# Editing a minibinder against an archaeal restriction enzyme domain

The starting design was a 69-residue minibinder aimed at an archaeal protein containing a type I restriction enzyme R protein N-terminal domain.

Target sequence: MKVTKEKQLYEVIKERLEEILKAKFNDFYLEITADTGFSNKLKSEIPRGREIIFNFLKKARPDITGFVKENSFSYFIVVEIKSSSIELDDIYQTKKYAQLLEAKYVLLISTNEIPEEIKRLDKAIYPYLLEGCYGYERIVLVHFDINKKRIC

Starting binder: ERERERERDVLLVQVYSSDGSSFFFFVAALFAAALSSSNKNKRVFLKFAPDNTVYVYARDDDDDDERRR

Computed backbone of the complex, before any changes:
Amino acid sequence: MKVTKEKQLYEVIKERLEEILKAKFNDFYLEITADTGFSNKLKSEIPRGREIIFNFLKKARPDITGFVKENSFSYFIVVEIKSSSIELDDIYQTKKYAQLLEAKYVLLISTNEIPEEIKRLDKAIYPYLLEGCYGYERIVLVHFDINKKRIC
Amino acid sequence: ERERERERDVLLVQVYSSDGSSFFFFVAALFAAALSSSNKNKRVFLKFAPDNTVYVYARDDDDDDERRR
Repeated sequence: MKVTKEKQLYEVIKERLEEILKAKFNDFYLEITADTGFSNKLKSEIPRGREIIFNFLKKARPDITGFVKENSFSYFIVVEIKSSSIELDDIYQTKKYAQLLEAKYVLLISTNEIPEEIKRLDKAIYPYLLEGCYGYERIVLVHFDINKKRIC
Repeated sequence: ERERERERDVLLVQVYSSDGSSFFFFVAALFAAALSSSNKNKRVFLKFAPDNTVYVYARDDDDDDERRR
């Protein structure tokens, strides 16, 4: 029941993200990795010599992991999903996943509004709290209301 | 002139990042577009805040139908 509810949340968000990715990318892939290990398709996109990261992602993984392919390069996507307000520890967990996977596109999605104190903290410290991997995009925080009445 | 209060705007999405990168605006625009496609009875619009937050709202078209003749 609890597991079914969270799994449905991941599926809904994955579907919405795929709609978004179709608008910009011709070749992309997303999979739910919260409860299952990485697929061979996903593993094959990790550069040779970096397989050690999987030893540290056996028991804890992003909720959704994927990649886009552009010009022969794969760019990883990390998505972390919360059914509660975003907390500081959630951001650092997301940063850990992004660093290990060298993710270019990183989203932390919550069904609750983004706390003002998190935005204030991000502006108050250096380097920025939401800083991503070197040379890549900043982490994007998303509040997404999946209530059927509001979506439909 | 009508004295009706502005109809309630329903917040669907907030998007925030440290900077106004192209990826940030891409995410905001695409969530807005996806919600517009699946909410044909509602108008979906964006509000840009100075703190690098984009809000995506829906407004019920039923409130506006009587004004459009």

All structures and binding outcomes described here came from computation, not experiment.

The binder's first strand lay alongside a target strand, with L12, Q14 and Y16 forming backbone hydrogen bonds to the target's D145, H143 and L141. Its second helix laid F23, F26, V27, L30 and F31 over a largely hydrophobic target surface that included I20, L107, V140, V142 and F144. The binder's D51 and T53 met the target's K119.

Each step edited the best design so far, called the reference, and was compared with it.

## 1. F23K and L30F

With F23K and L30F in the second helix, the binder was less likely to bind, by the model. F23 had rested against the target's Y105, E137 and V140, and L30 against its I20. The variant could not be placed reliably. Trading an aromatic ring for a charge may have hurt, but the edits were not separated.

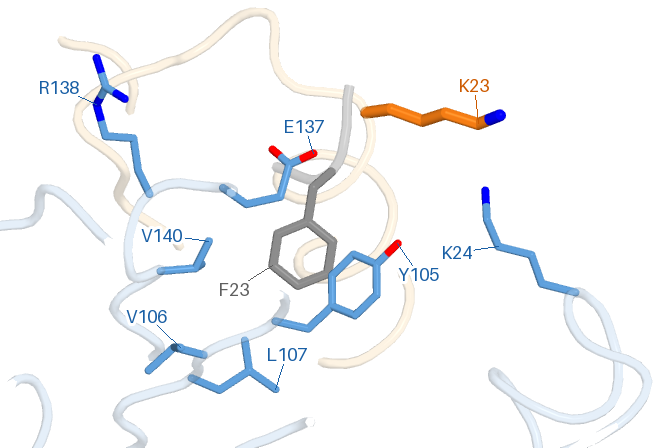
F23K near the target's Y105, L107, E137 and V140, with the old side chain gray, the new one orange and target residues blue. The close-ups each come from a single predicted structure, whose polar contacts are dashed; the text goes by what most predictions agree on, which may be fewer bonds.

## 2. D51W

The loop edit D51W made binding less likely, by the model. Although close to the target's negative E116, D51 had formed a salt bridge with its K119. Tryptophan found no lasting partner, and the binder's T53 also lost its hydrogen bond to K119. The bridge was probably worth more than any relief from repulsion.

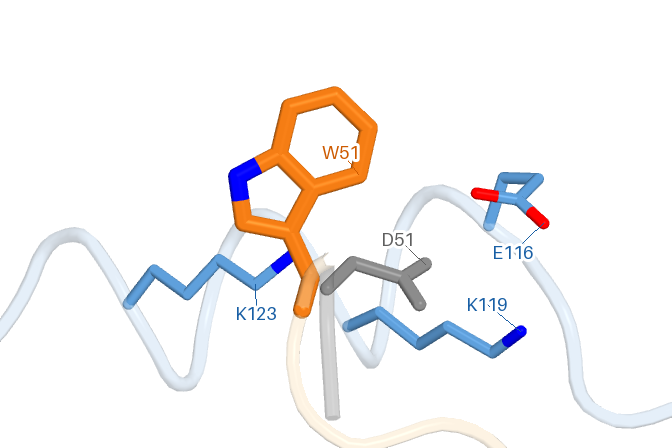
D51W beside the target's E116, K119 and K123.

## 3. V10E

V10E, in the first strand, left the predicted likelihood of binding about the same. Valine had made no consistent contact, and glutamate only grazed the target's K148, apparently too loosely for the opposite charges to matter.

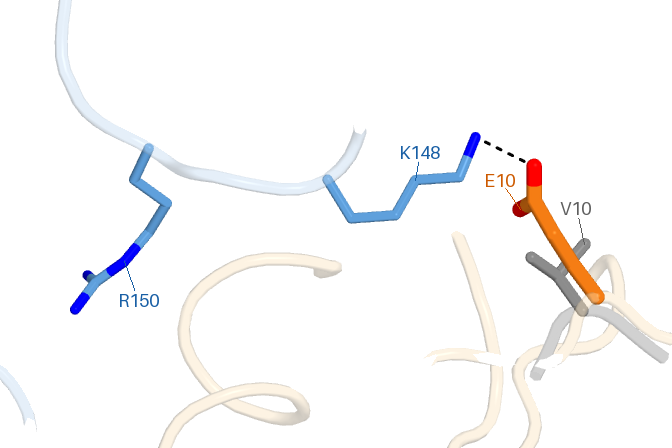
V10E near the target's K148 and R150.

## 4. Y16W and F23Y

The model judged a binder carrying Y16W and F23Y less likely to bind. Y16 had nestled among the target's K119, D122, L130 and L141, hydrogen bonding to D122. No dependable pose emerged. Tryptophan lacks tyrosine's hydroxyl, while F23Y added one beside the target's V140; either change could have disturbed the fit.

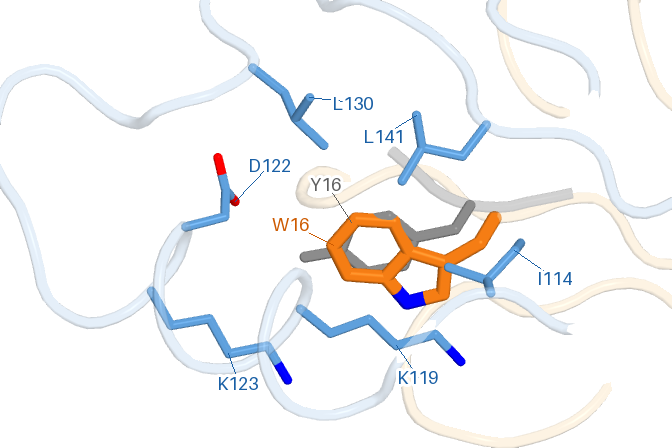
Y16W among the target's K119, D122, K123, L130 and L141.

## 5. V13T and D51E

V13T with D51E lowered the modelled chance of binding. V13 had leaned on the target's F144, and threonine put a polar group at that hydrophobic contact. Glutamate kept the charge that had paired with the target's K119 but lengthened its reach. With the pose uncertain, neither edit could be singled out.

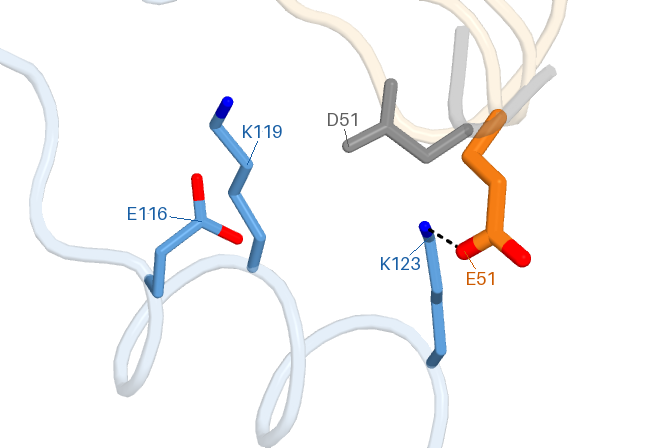
D51E beside the target's E116, K119 and K123.

## 6. D19N and S38L

After D19N in a loop and S38L in the second helix, the binder was about as likely to bind, by the model. N19 and L38 settled against the target's R138 and R16, respectively, which the old residues had only brushed. The binder's N39 lost the target's I151, and the closer packing brought no net benefit.

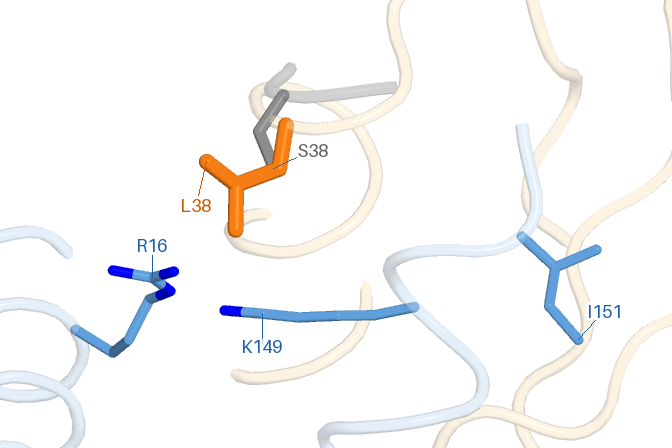
S38L near the target's R16, K149 and I151.

## 7. L30Y

L30Y made no appreciable difference to predicted binding. Tyrosine kept leucine's contact with the target's I20 and also reached its A23. The position evidently had room for a ring but gained nothing from it.

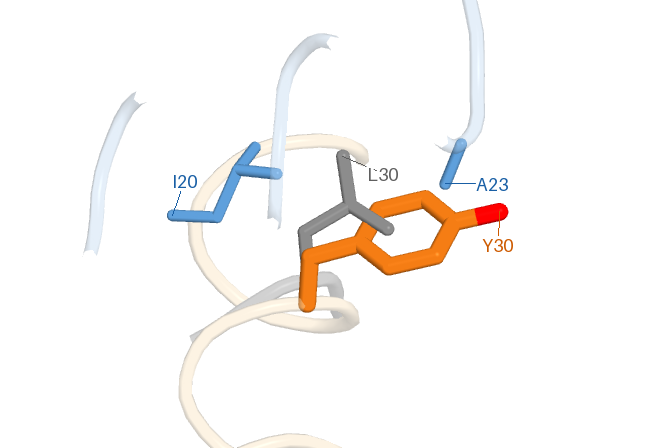
L30Y against the target's I20 and A23.

## 8. S38N

With S38N, binding was about as likely as before, by the model. Like serine, asparagine only skimmed the target's R16 and I151, now with C152 too. One neutral polar side chain seemed as good as the other.

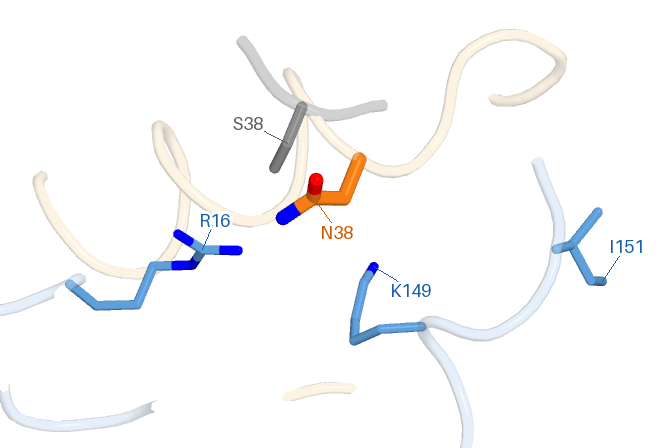
S38N near the target's R16, K149 and I151.

## 9. F26L and V27E

F26L and V27E gave a design the model considered less likely to bind. F26 had covered the target's K24 and F25, and V27 its L107. The new arrangement was unresolved. Burying a carboxylate against leucine would be costly, though losing the neighbouring ring may also have mattered.

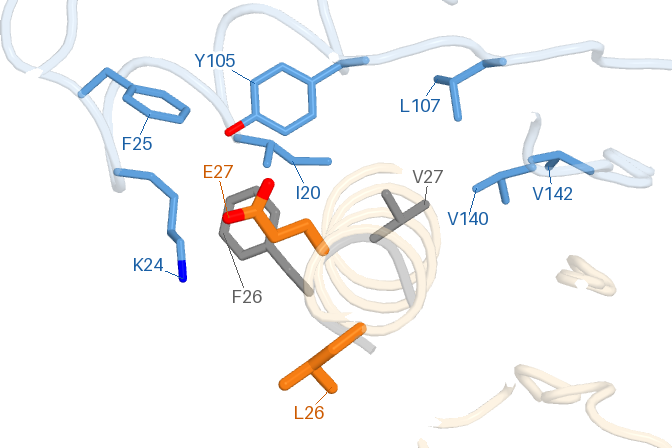
V27E and F26L facing the target's I20, K24, F25, L107 and V142.

## 10. V10F and A34I

V10F together with A34I left the modelled odds of binding essentially unchanged. F10 reached the target's R150, and I34 met its R16 and F144, where alanine had just grazed E19. However, the binder's F31 lost the target's I20, so the added bulk may simply have traded contacts.

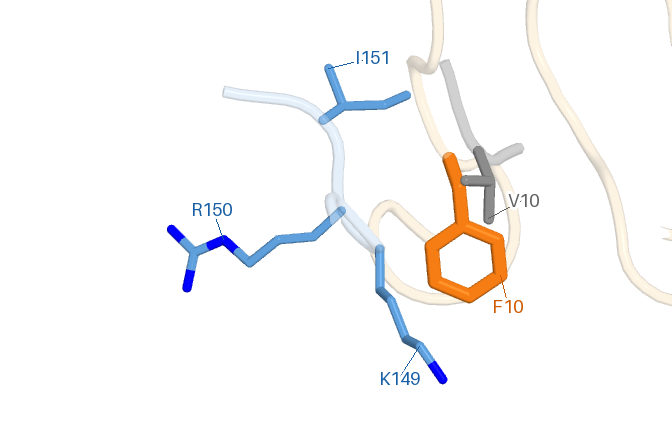
V10F near the target's K149, R150 and I151.

## 11. L30I

The L30I variant was, by the model, about as likely to bind as the reference. Isoleucine sat against the target's I20 as leucine had, suggesting that the branching of the side chain mattered little.

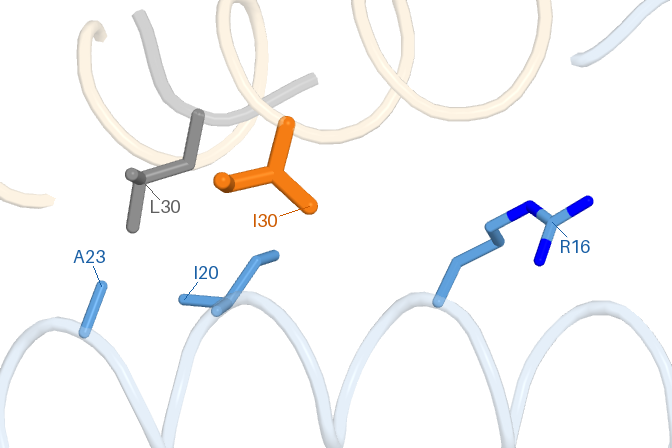
L30I near the target's R16, I20 and A23.

## 12. Y16V

Y16V made the binder far less likely to bind, by the model, and no trustworthy pose remained. Valine could neither span the space between the target's K119, L130 and L141 nor hydrogen bond to D122 with its side chain. This single edit suggested that tyrosine's ring and hydroxyl anchored the strand, consistent with step 4.

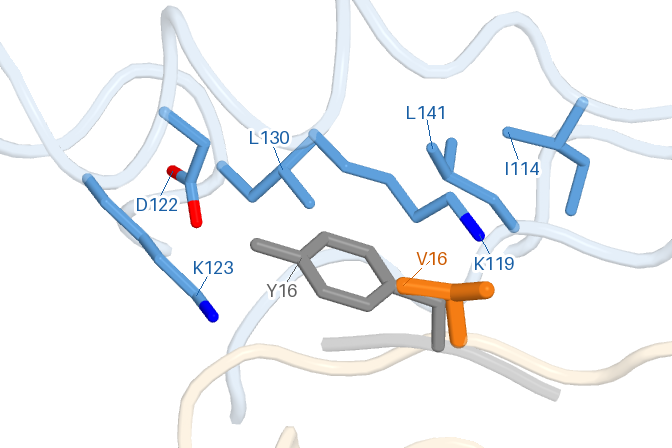
Y16V among the target's K119, D122, K123, L130 and L141.

## 13. L35I and S38R

With L35I and S38R in the second helix, the binder was more likely to bind, by the model, and became the reference. I35 lightly touched the target's I151 as well as F144. R38 lay against the target's R16 despite their shared positive charge, and the binder's V27 gained contact with the target's V140. This step alone could not apportion the credit.

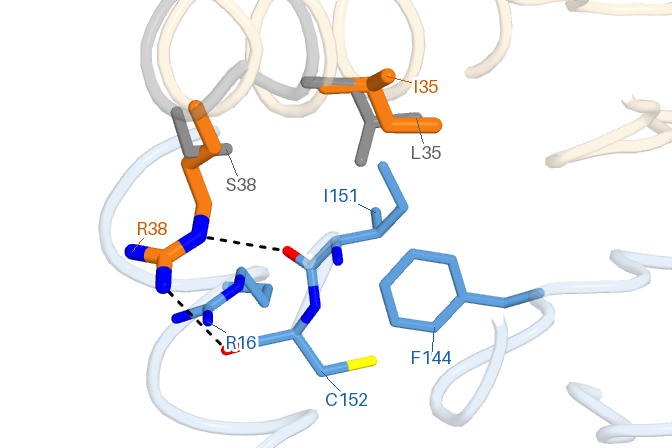
S38R and L35I near the target's R16, F144, I151 and C152.

## 14. R69Q

R69Q did little to the predicted chance of binding and was not kept. Neither version of the binder's last residue held on to the target, so its charge was probably too remote to matter.

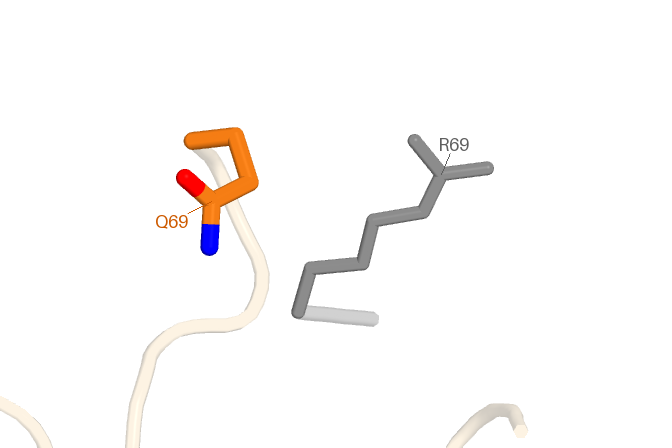
R69Q, with the old binder laid onto the new pose and no target residue close enough to draw.

## 15. A34S

A34S raised the likelihood of binding, by the model, and was carried forward. Alanine had grazed the target's I20, whereas serine lightly met its R16 and E19. The binder's R38 gained a salt bridge to the target's E15, and the binder's F23 reached L107. A small polar residue may have suited these charged neighbours and helped seat the helix, as isoleucine in step 10 apparently had not.

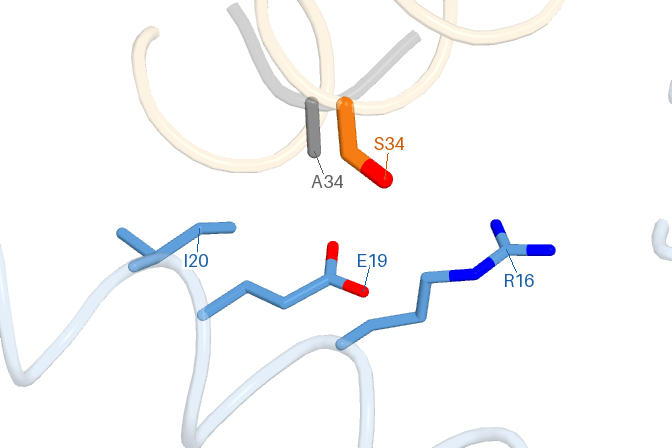
A34S near the target's R16, E19 and I20.

## 16. L11E and L12F

The first-strand edits L11E and L12F left the binder far less likely to bind, by the model. E11 formed a salt bridge with the target's R16 but abandoned leucine's contacts with E113 and H143. F12 kept the backbone bond to the target's D145 while shifting from I151 to H143. The new bridge apparently could not offset the disturbed packing, whichever edit caused it.

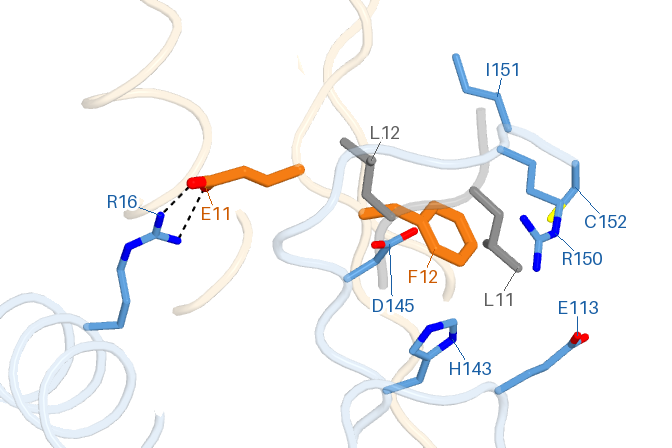
L12F and L11E near the target's R16, E113, H143, D145 and I151.

## 17. R38S

Reverting with R38S reduced the modelled likelihood of binding. In the reference, arginine had bridged to the target's E15 and E19 and lain along R16; serine merely brushed R16. This isolated R38's contribution. Since the leucine and asparagine variants had brought no gain, a long, positive side chain seemed to be what counted.

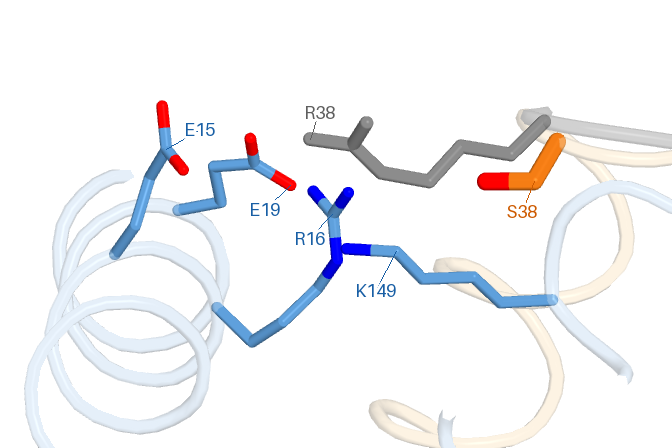
R38S near the target's E15, R16, E19 and K149.

## 18. L11F and S17N

By the model, L11F with S17N made binding far less likely. F11 failed to keep leucine's contacts with the target's E113 and H143. N17, in the loop after the strand, hydrogen bonded to the backbone of the target's R138 instead of I139, and the binder's Y16 lost the target's K123. Either edit may have unsettled the strand.

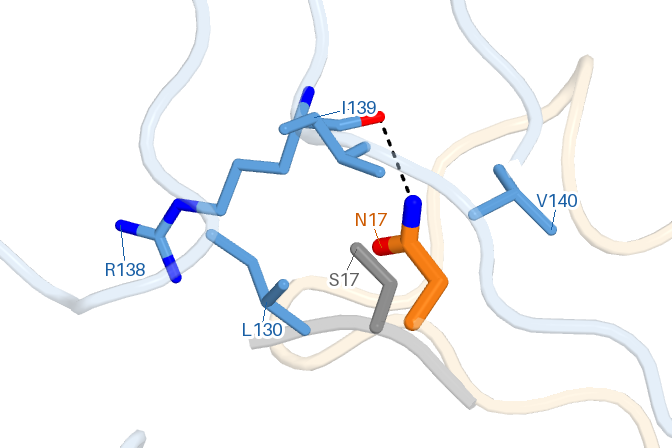
S17N near the target's L130, R138, I139 and V140.

## 19. L30A

With L30A, the binder was far more likely to bind, by the model, and the edit was kept. Alanine still touched the target's I20. Elsewhere contacts were only lost, including the bridge from the binder's R38 to the target's E15, so they did not explain the gain. Perhaps alanine let the helix sit more comfortably than leucine, isoleucine or tyrosine had.

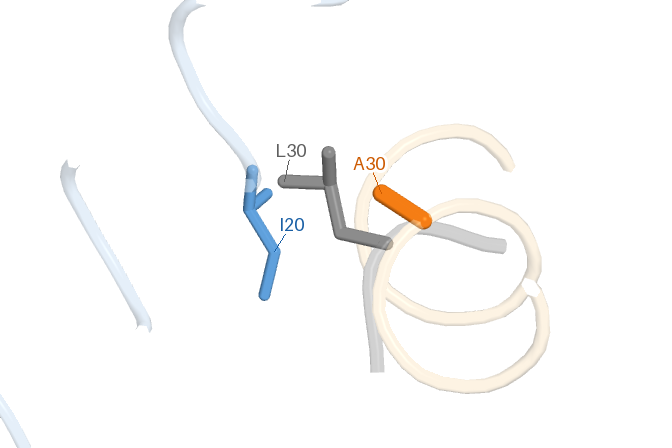
L30A against the target's I20.

## The final design and what the target favors

The best design combined L30A, A34S, L35I and S38R. By the model, it was far more likely to bind than the start, and its interface was predicted with confidence.

Final binder: ERERERERDVLLVQVYSSDGSSFFFFVAAAFAASISSRNKNKRVFLKFAPDNTVYVYARDDDDDDERRR

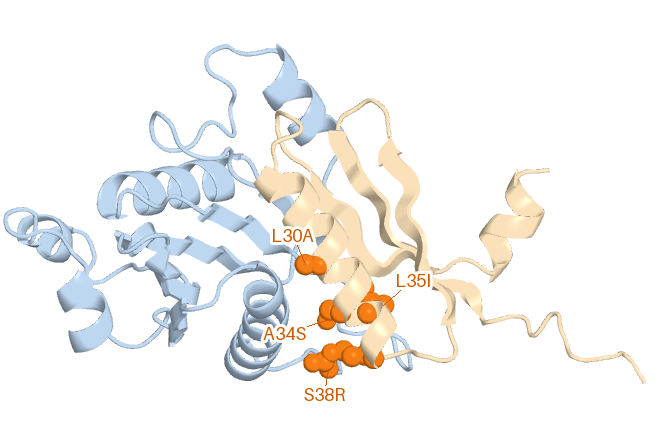
The final complex, with the target pale blue, the binder pale orange and side chains that differ from the start as orange spheres.

The predictions favored a binder strand paired through L12, Q14 and Y16, with tyrosine at 16 filling the space by the target's L130 and L141 and hydrogen bonding to D122. They also favored keeping the binder's D51 opposite the target's K119.

On the binder's helix, the preferred pattern was hydrophobic F23, F26, V27 and F31 over the target's I20, L107, V140 and V142, with a small alanine at 30. Farther along, serine at 34 and arginine at 38 both engaged the target's E19 in the final model. I35 was never tested alone, and binder positions 10 and 69 appeared tolerant.

The predictions argued most directly against a short side chain at binder position 16, a bulky neutral one at 51 and serine at 38. Charges at 23 or 27 and changes to L11, L12, V13 or S17 also looked risky, though all were tried only in pairs. Adding bulk merely to touch more of the target brought no predicted advantage.